Q: What is the target, and where does the binder sit?

A: It is a nucleotidyltransferase domain protein from Sporomusaceae. The site spans a helix with exposed aromatic side chains, a neighboring strand, acidic loops and a hydrophobic patch.

Q: The target's sequence is: MAMDLLKAKDNEHVALAELKKRVQEKTAVAKVVVFGSVARGEATEDSDLDVLILTEEQISYSEETSIFDIAFFVNLEYDTNISVVVVPKEKWESPVWSLLPLHQAIAREGIAV

The starting design, a 63-residue minibinder with two helices, is: GRKITEEEVRTYRNAYMLTADLSFMHSMAPEGGEAWKAIRRALMAARRFLRDFKNAVRRYVAQ

What do the outcomes rest on?

A: Both the target-binder structures and the binding outcomes drawn from them are computed predictions, not measurements.

Q: With the start as the running best, how does V57S fare?

A: It is computed to be neutral and is not kept. Val57, on the binder's second helix, rests against target Leu76, which serine only grazes. Binder Ile4 and Val9 pick up contacts with target Leu76 and Phe73, respectively, which may compensate.

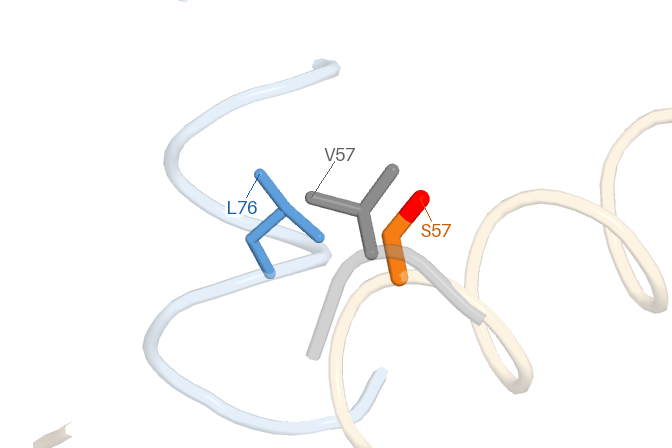
V57S beside target Leu76, with the old side chain in gray, the new one in orange and the target in blue. Throughout, dashed lines are the polar contacts of just the one model drawn; the text follows the consensus of the predictions, so the two can differ.

Q: What about M28F+R47H+R51N?

A: This mutant is computed to be unfavorable. In the running best, binder Met28 lies against target Leu100, while binder Arg47 pairs with target Asp48 and Asp50, and binder Arg51 reaches target Asp46, Asp48 and Asn81. Removing positive charge beside these aspartates may hurt, but the mutant cannot be placed reliably and no edit is isolated.

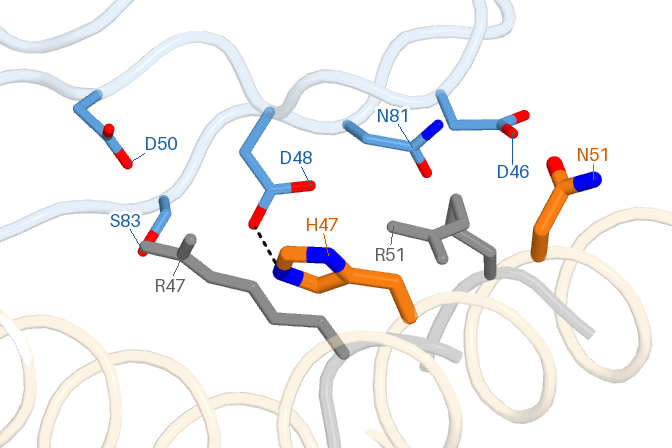
R47H and R51N near target Asp46, Asp48, Asp50 and Asn81.

Q: And W36Y?

A: The prediction is essentially unchanged, so the running best stands. Neither aromatic side chain at this position on the binder's second helix keeps steady contact with the target.

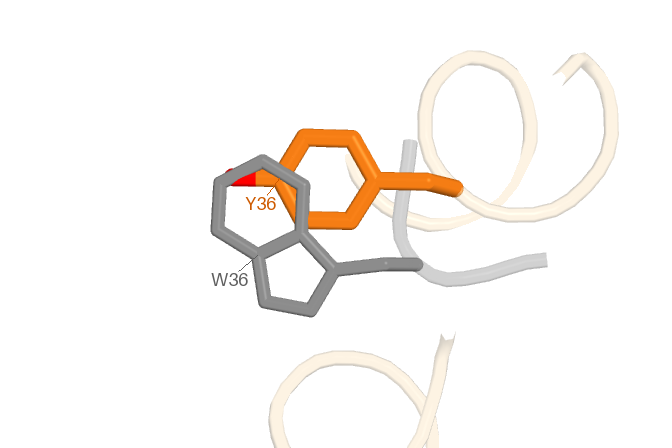
W36Y, with no target residue near enough to draw.

Q: How does V9K+R47H+R58N compare?

A: The combination is computed to be unfavorable. It puts a charge at binder position 9, near target Asp69, Phe72 and Phe73, and removes binder arginines that form salt bridges with target Asp48, Asp50 and Asp79. Lost charge pairing is a plausible cause, though the new contacts are uncertain.

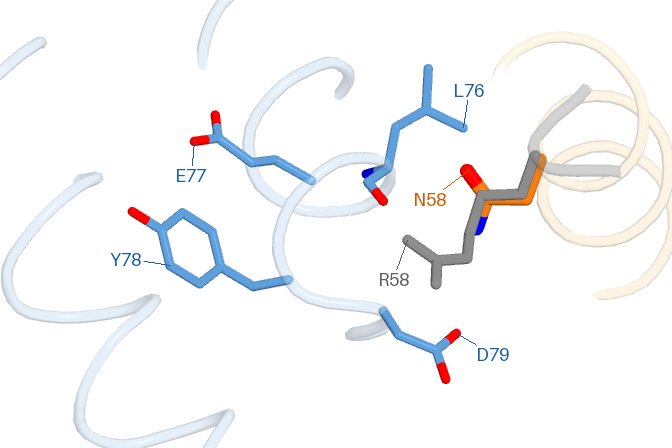
R58N with target Leu76, Glu77, Tyr78 and Asp79.

Q: What does K54Q do?

A: It is computed to be unfavorable. Lys54, on the binder's second helix, lies along target Asn75 and Leu76, pairs with Asp79, and hydrogen-bonds to Asn81 and the Thr80 backbone. The mutant has no dependable pose, but since glutamine can still hydrogen-bond, the missing charge probably matters.

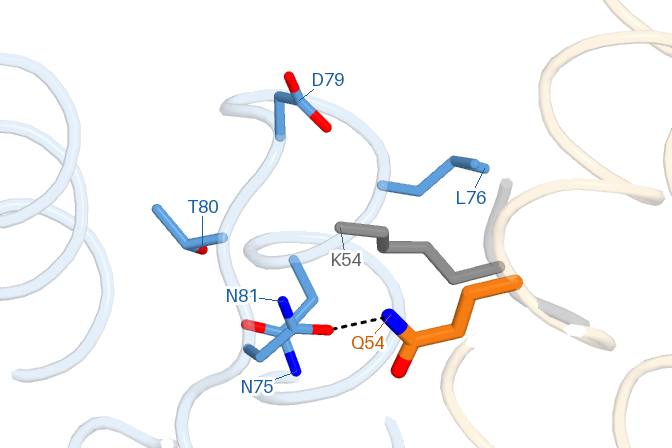
K54Q among target Asn75, Leu76, Asp79, Thr80 and Asn81.

Q: And M28W+K54Q+V57Y?

A: Again the computed effect is unfavorable. Besides losing binder Lys54, this mutant puts bulky rings where the binder meets target Leu100 and Leu76. Their placement is unresolved, and K54Q could account for the result by itself.

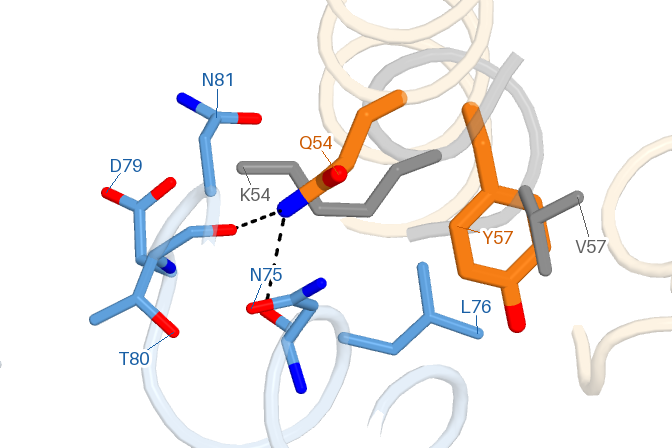
K54Q and V57Y near target Asn75, Leu76 and Asp79.

Q: What happens with I4W?

A: That edit is computed to be unfavorable. Ile4, in the loop before the binder's first helix, sits against target Phe72. Tryptophan may be too large for that spot, although no trustworthy pose is available to show it.

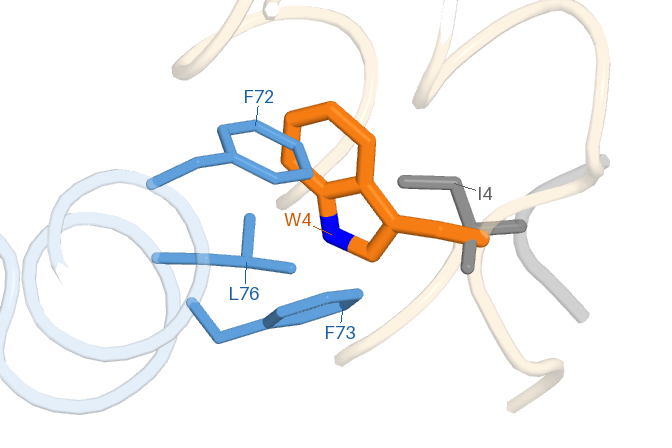
I4W laid onto the earlier design's pose, beside target Phe72, Phe73 and Leu76.

Q: What happens with I4V?

A: It is computed to be favorable, and this mutant becomes the running best. Valine keeps the contact with target Phe72 and adds Phe73, which binder Val9 now meets too. A smaller branched side chain may let this end of the binder settle against the rings.

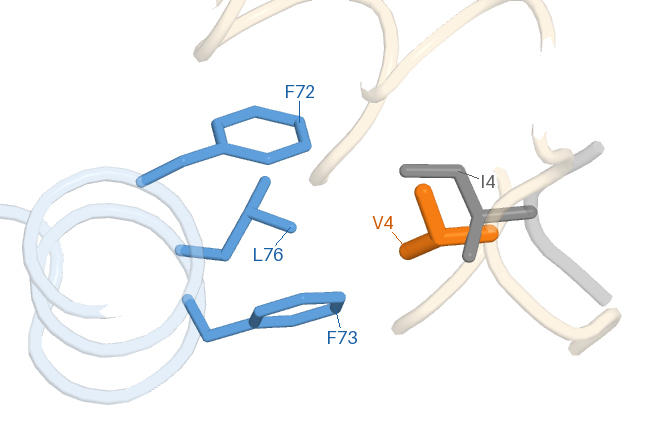
I4V beside target Phe72, Phe73 and Leu76.

Q: With Val4 carried forward, what about R13P+Y16F+R58K?

A: This set is computed to be strongly unfavorable, and its pose is uncertain. The binder gives up Arg13, which pairs with target Asp69, and the hydroxyl of Tyr16, a residue that hydrogen-bonds to the target backbone at Ile82 and Val84. Binder position 58 stays positive. Proline may also distort the first helix, but these effects cannot be separated.

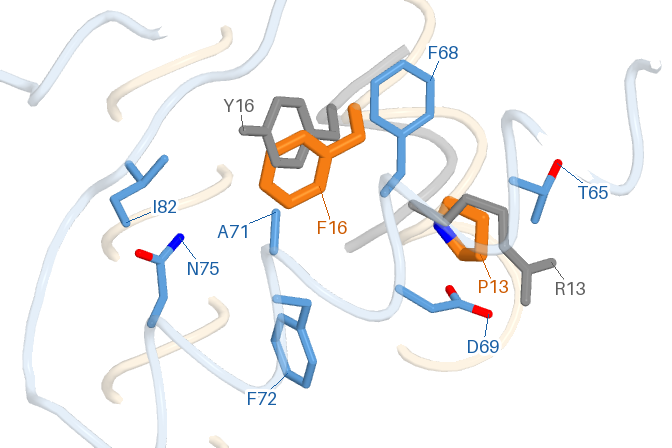
Y16F and R13P near target Thr65, Phe68, Asp69 and Ile82.

Q: How does R58V fare?

A: Valine here is computed to be unfavorable. Binder Arg58, late in the second helix, leans on target Leu76, hydrogen-bonds to its backbone and forms a salt bridge with target Asp79. Valine retains only the packing against Leu76, suggesting that arginine's charged tip contributes.

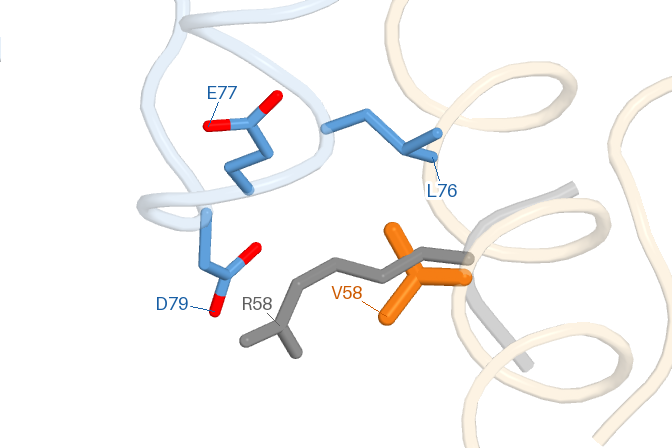
R58V with target Leu76, Glu77 and Asp79.

Q: And V4R+Y12F+F24Q?

A: Together they are computed to be unfavorable. Binder position 4 loses its hold on target Phe72 and Phe73. Binder Phe12 stays against target Phe72 but lacks tyrosine's hydrogen bond to Asn75, and binder Gln24 only brushes target Trp97, where phenylalanine packs. Each loss may contribute, despite added packing between binder Arg51 and target Asp46.

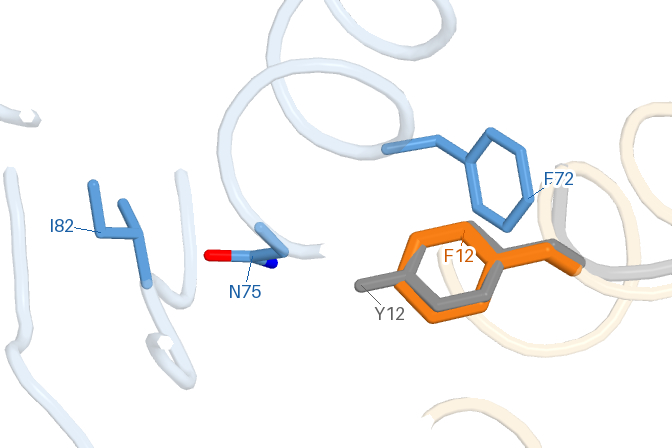
Y12F near target Phe72, Asn75 and Ile82.

Q: What does R47K do?

A: It is computed to be neutral, so the binder keeps Arg47. Lysine preserves the salt bridge to target Asp50, but only packs against Asp48 and drops the hydrogen bond to Ser83. Binder Phe24 gains contact with target Val85. A positive charge here may matter more than its exact shape.

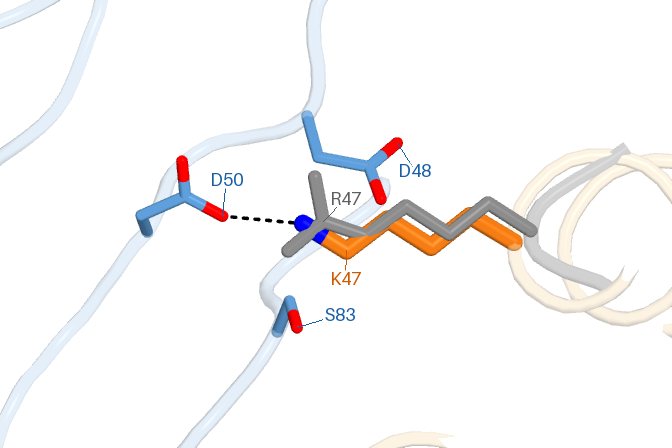
R47K with target Asp48, Asp50 and Ser83.

Q: What about K54F?

A: The computed outcome is strongly unfavorable. Phenylalanine can supply neither lysine's salt bridge to target Asp79 nor its hydrogen bonds to Thr80 and Asn81. No reliable pose emerges, but as with K54Q, this polar niche seems to prefer a positive charge.

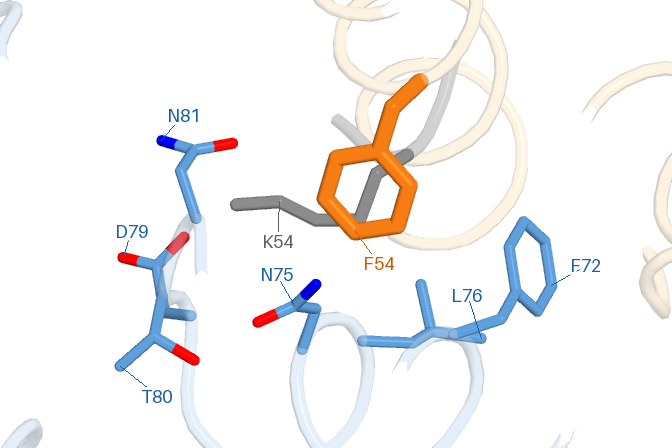
K54F among target Asn75, Leu76, Asp79, Thr80 and Asn81.

Q: How does E8L+Y12E+K54H compare?

A: It is computed to be strongly unfavorable too. Binder Glu8 only skims target Phe72, but the other edits remove the binder's Tyr12 ring from that same residue and its Lys54 from beside target Asp79. A new carboxylate near an acidic surface could add to the cost, though the mutant's contacts are unresolved.

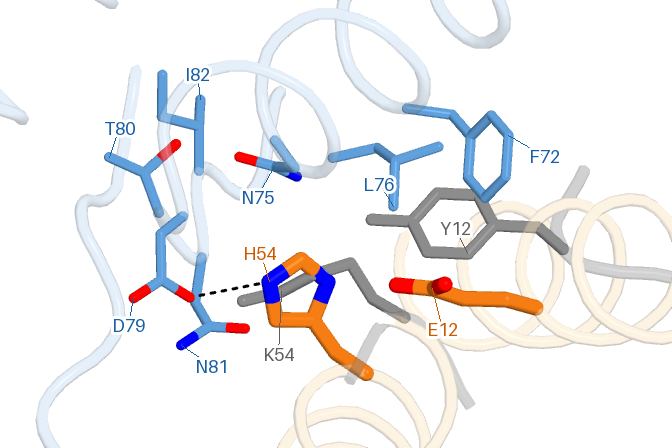
K54H and Y12E near target Phe72, Asn75, Asp79 and Asn81.

Q: And R13M+M17Y+R58L?

A: This mutant is computed to be unfavorable by a large margin. Uncharged residues replace the binder arginines that pair with target Asp69 and Asp79, and a rigid ring replaces flexible binder Met17 against target Tyr61 and Phe68. Without a dependable pose, lost charge and crowding both remain possible.

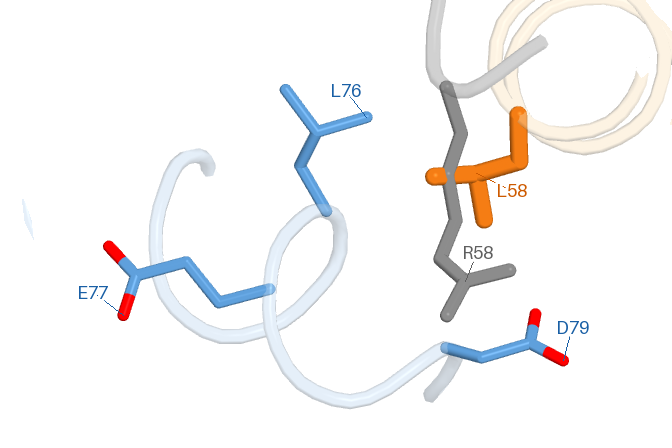
R58L beside target Leu76, Glu77 and Asp79.

Q: What does Y16Q do?

A: It is computed to be strongly favorable and joins the running best. Tyr16, on the binder's first helix, touches target Phe68, Ala71, Ser83 and Val84 and hydrogen-bonds to the Ile82 and Val84 backbone. Glutamine keeps to target Phe68, packing against it and hydrogen-bonding to its backbone.

Those local contacts do not explain the gain. However, binder Val9, Met17 and Phe24 gain packing against target Asp69, Thr65 and Val85, respectively, so the slimmer side chain may let the whole helix seat better.

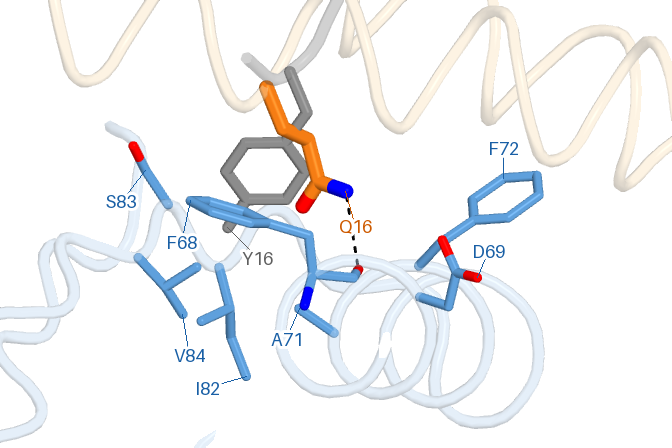
Y16Q with target Phe68, Ala71, Ile82, Ser83 and Val84.

Q: On the binder carrying Val4 and Gln16, what about Y12F?

A: The edit is computed to be unfavorable and is left behind. The ring still meets target Phe72, but the hydrogen bond to target Asn75 disappears, as does the one from binder Gln16 to the target's Phe68 backbone. Although binder Arg47 gains packing against target Asp48, the hydroxyl appears worth keeping.

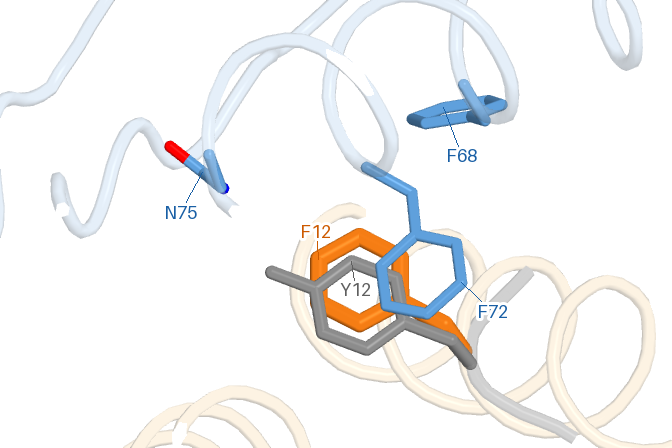
Y12F beside target Phe68, Phe72 and Asn75.

Q: How does E8H+S23V+F24T fare?

A: It is computed to be favorable and becomes the running best. Along the binder's first helix, His8 grazes target Phe72 just as glutamate does. Binder Val23 packs against target Val85 and Leu102, whereas serine hardly reaches Leu102. Binder Thr24 keeps target Trp97 but gives up Val85, Val87 and Leu102.

Binder Ala20 also gains target Phe68 and Val85, and binder Met28 gains target Trp97. Redistributing bulk may suit this hydrophobic patch, but no single edit can take the credit.

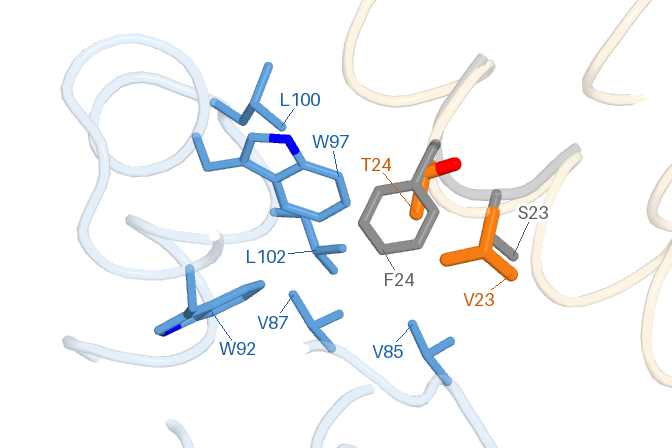
F24T and S23V near target Val85, Val87, Trp97 and Leu102.

Q: Which design ranks best overall?

A: The one carrying I4V+E8H+Y16Q+S23V+F24T, which is computed to be far more favorable than the start. Its sequence is: GRKVTEEHVRTYRNAQMLTADLVTMHSMAPEGGEAWKAIRRALMAARRFLRDFKNAVRRYVAQ

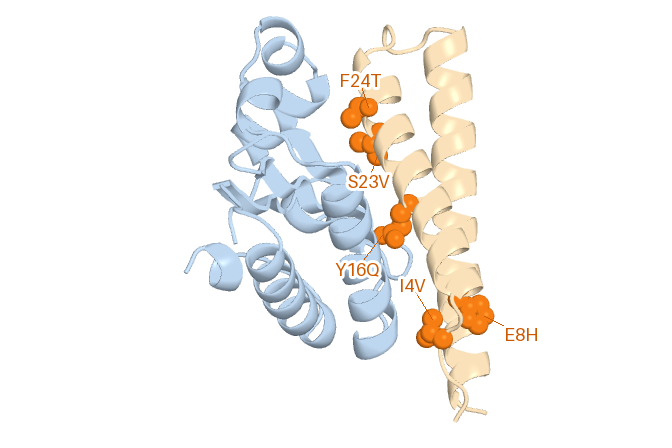
The whole final complex, with the target in pale blue, the binder in pale orange and side chains that differ from the start as orange spheres.

Q: So what does this target want from a binder?

A: The predictions favor compact hydrophobic packing bordered by positive charge. Binder Val4 and Val9 cover target Phe72 and Phe73, and binder Tyr12 supplies both a ring and a hydrogen bond. Glutamine is strongly preferred to tyrosine at binder position 16, while the binder's Val23 and Thr24, assessed only alongside His8, fit the hydrophobic patch.

Facing the target's aspartates, the predictions favor binder Lys54, Arg58 and either arginine or lysine at 47. Binder Arg13 and Arg51 also form salt bridges, though neither is varied alone. Binder positions 36 and 57 tolerate the edits tried. The predictions argue against a bulky residue at 4, losing the hydroxyl at 12 and removing the charge at 54 or 58.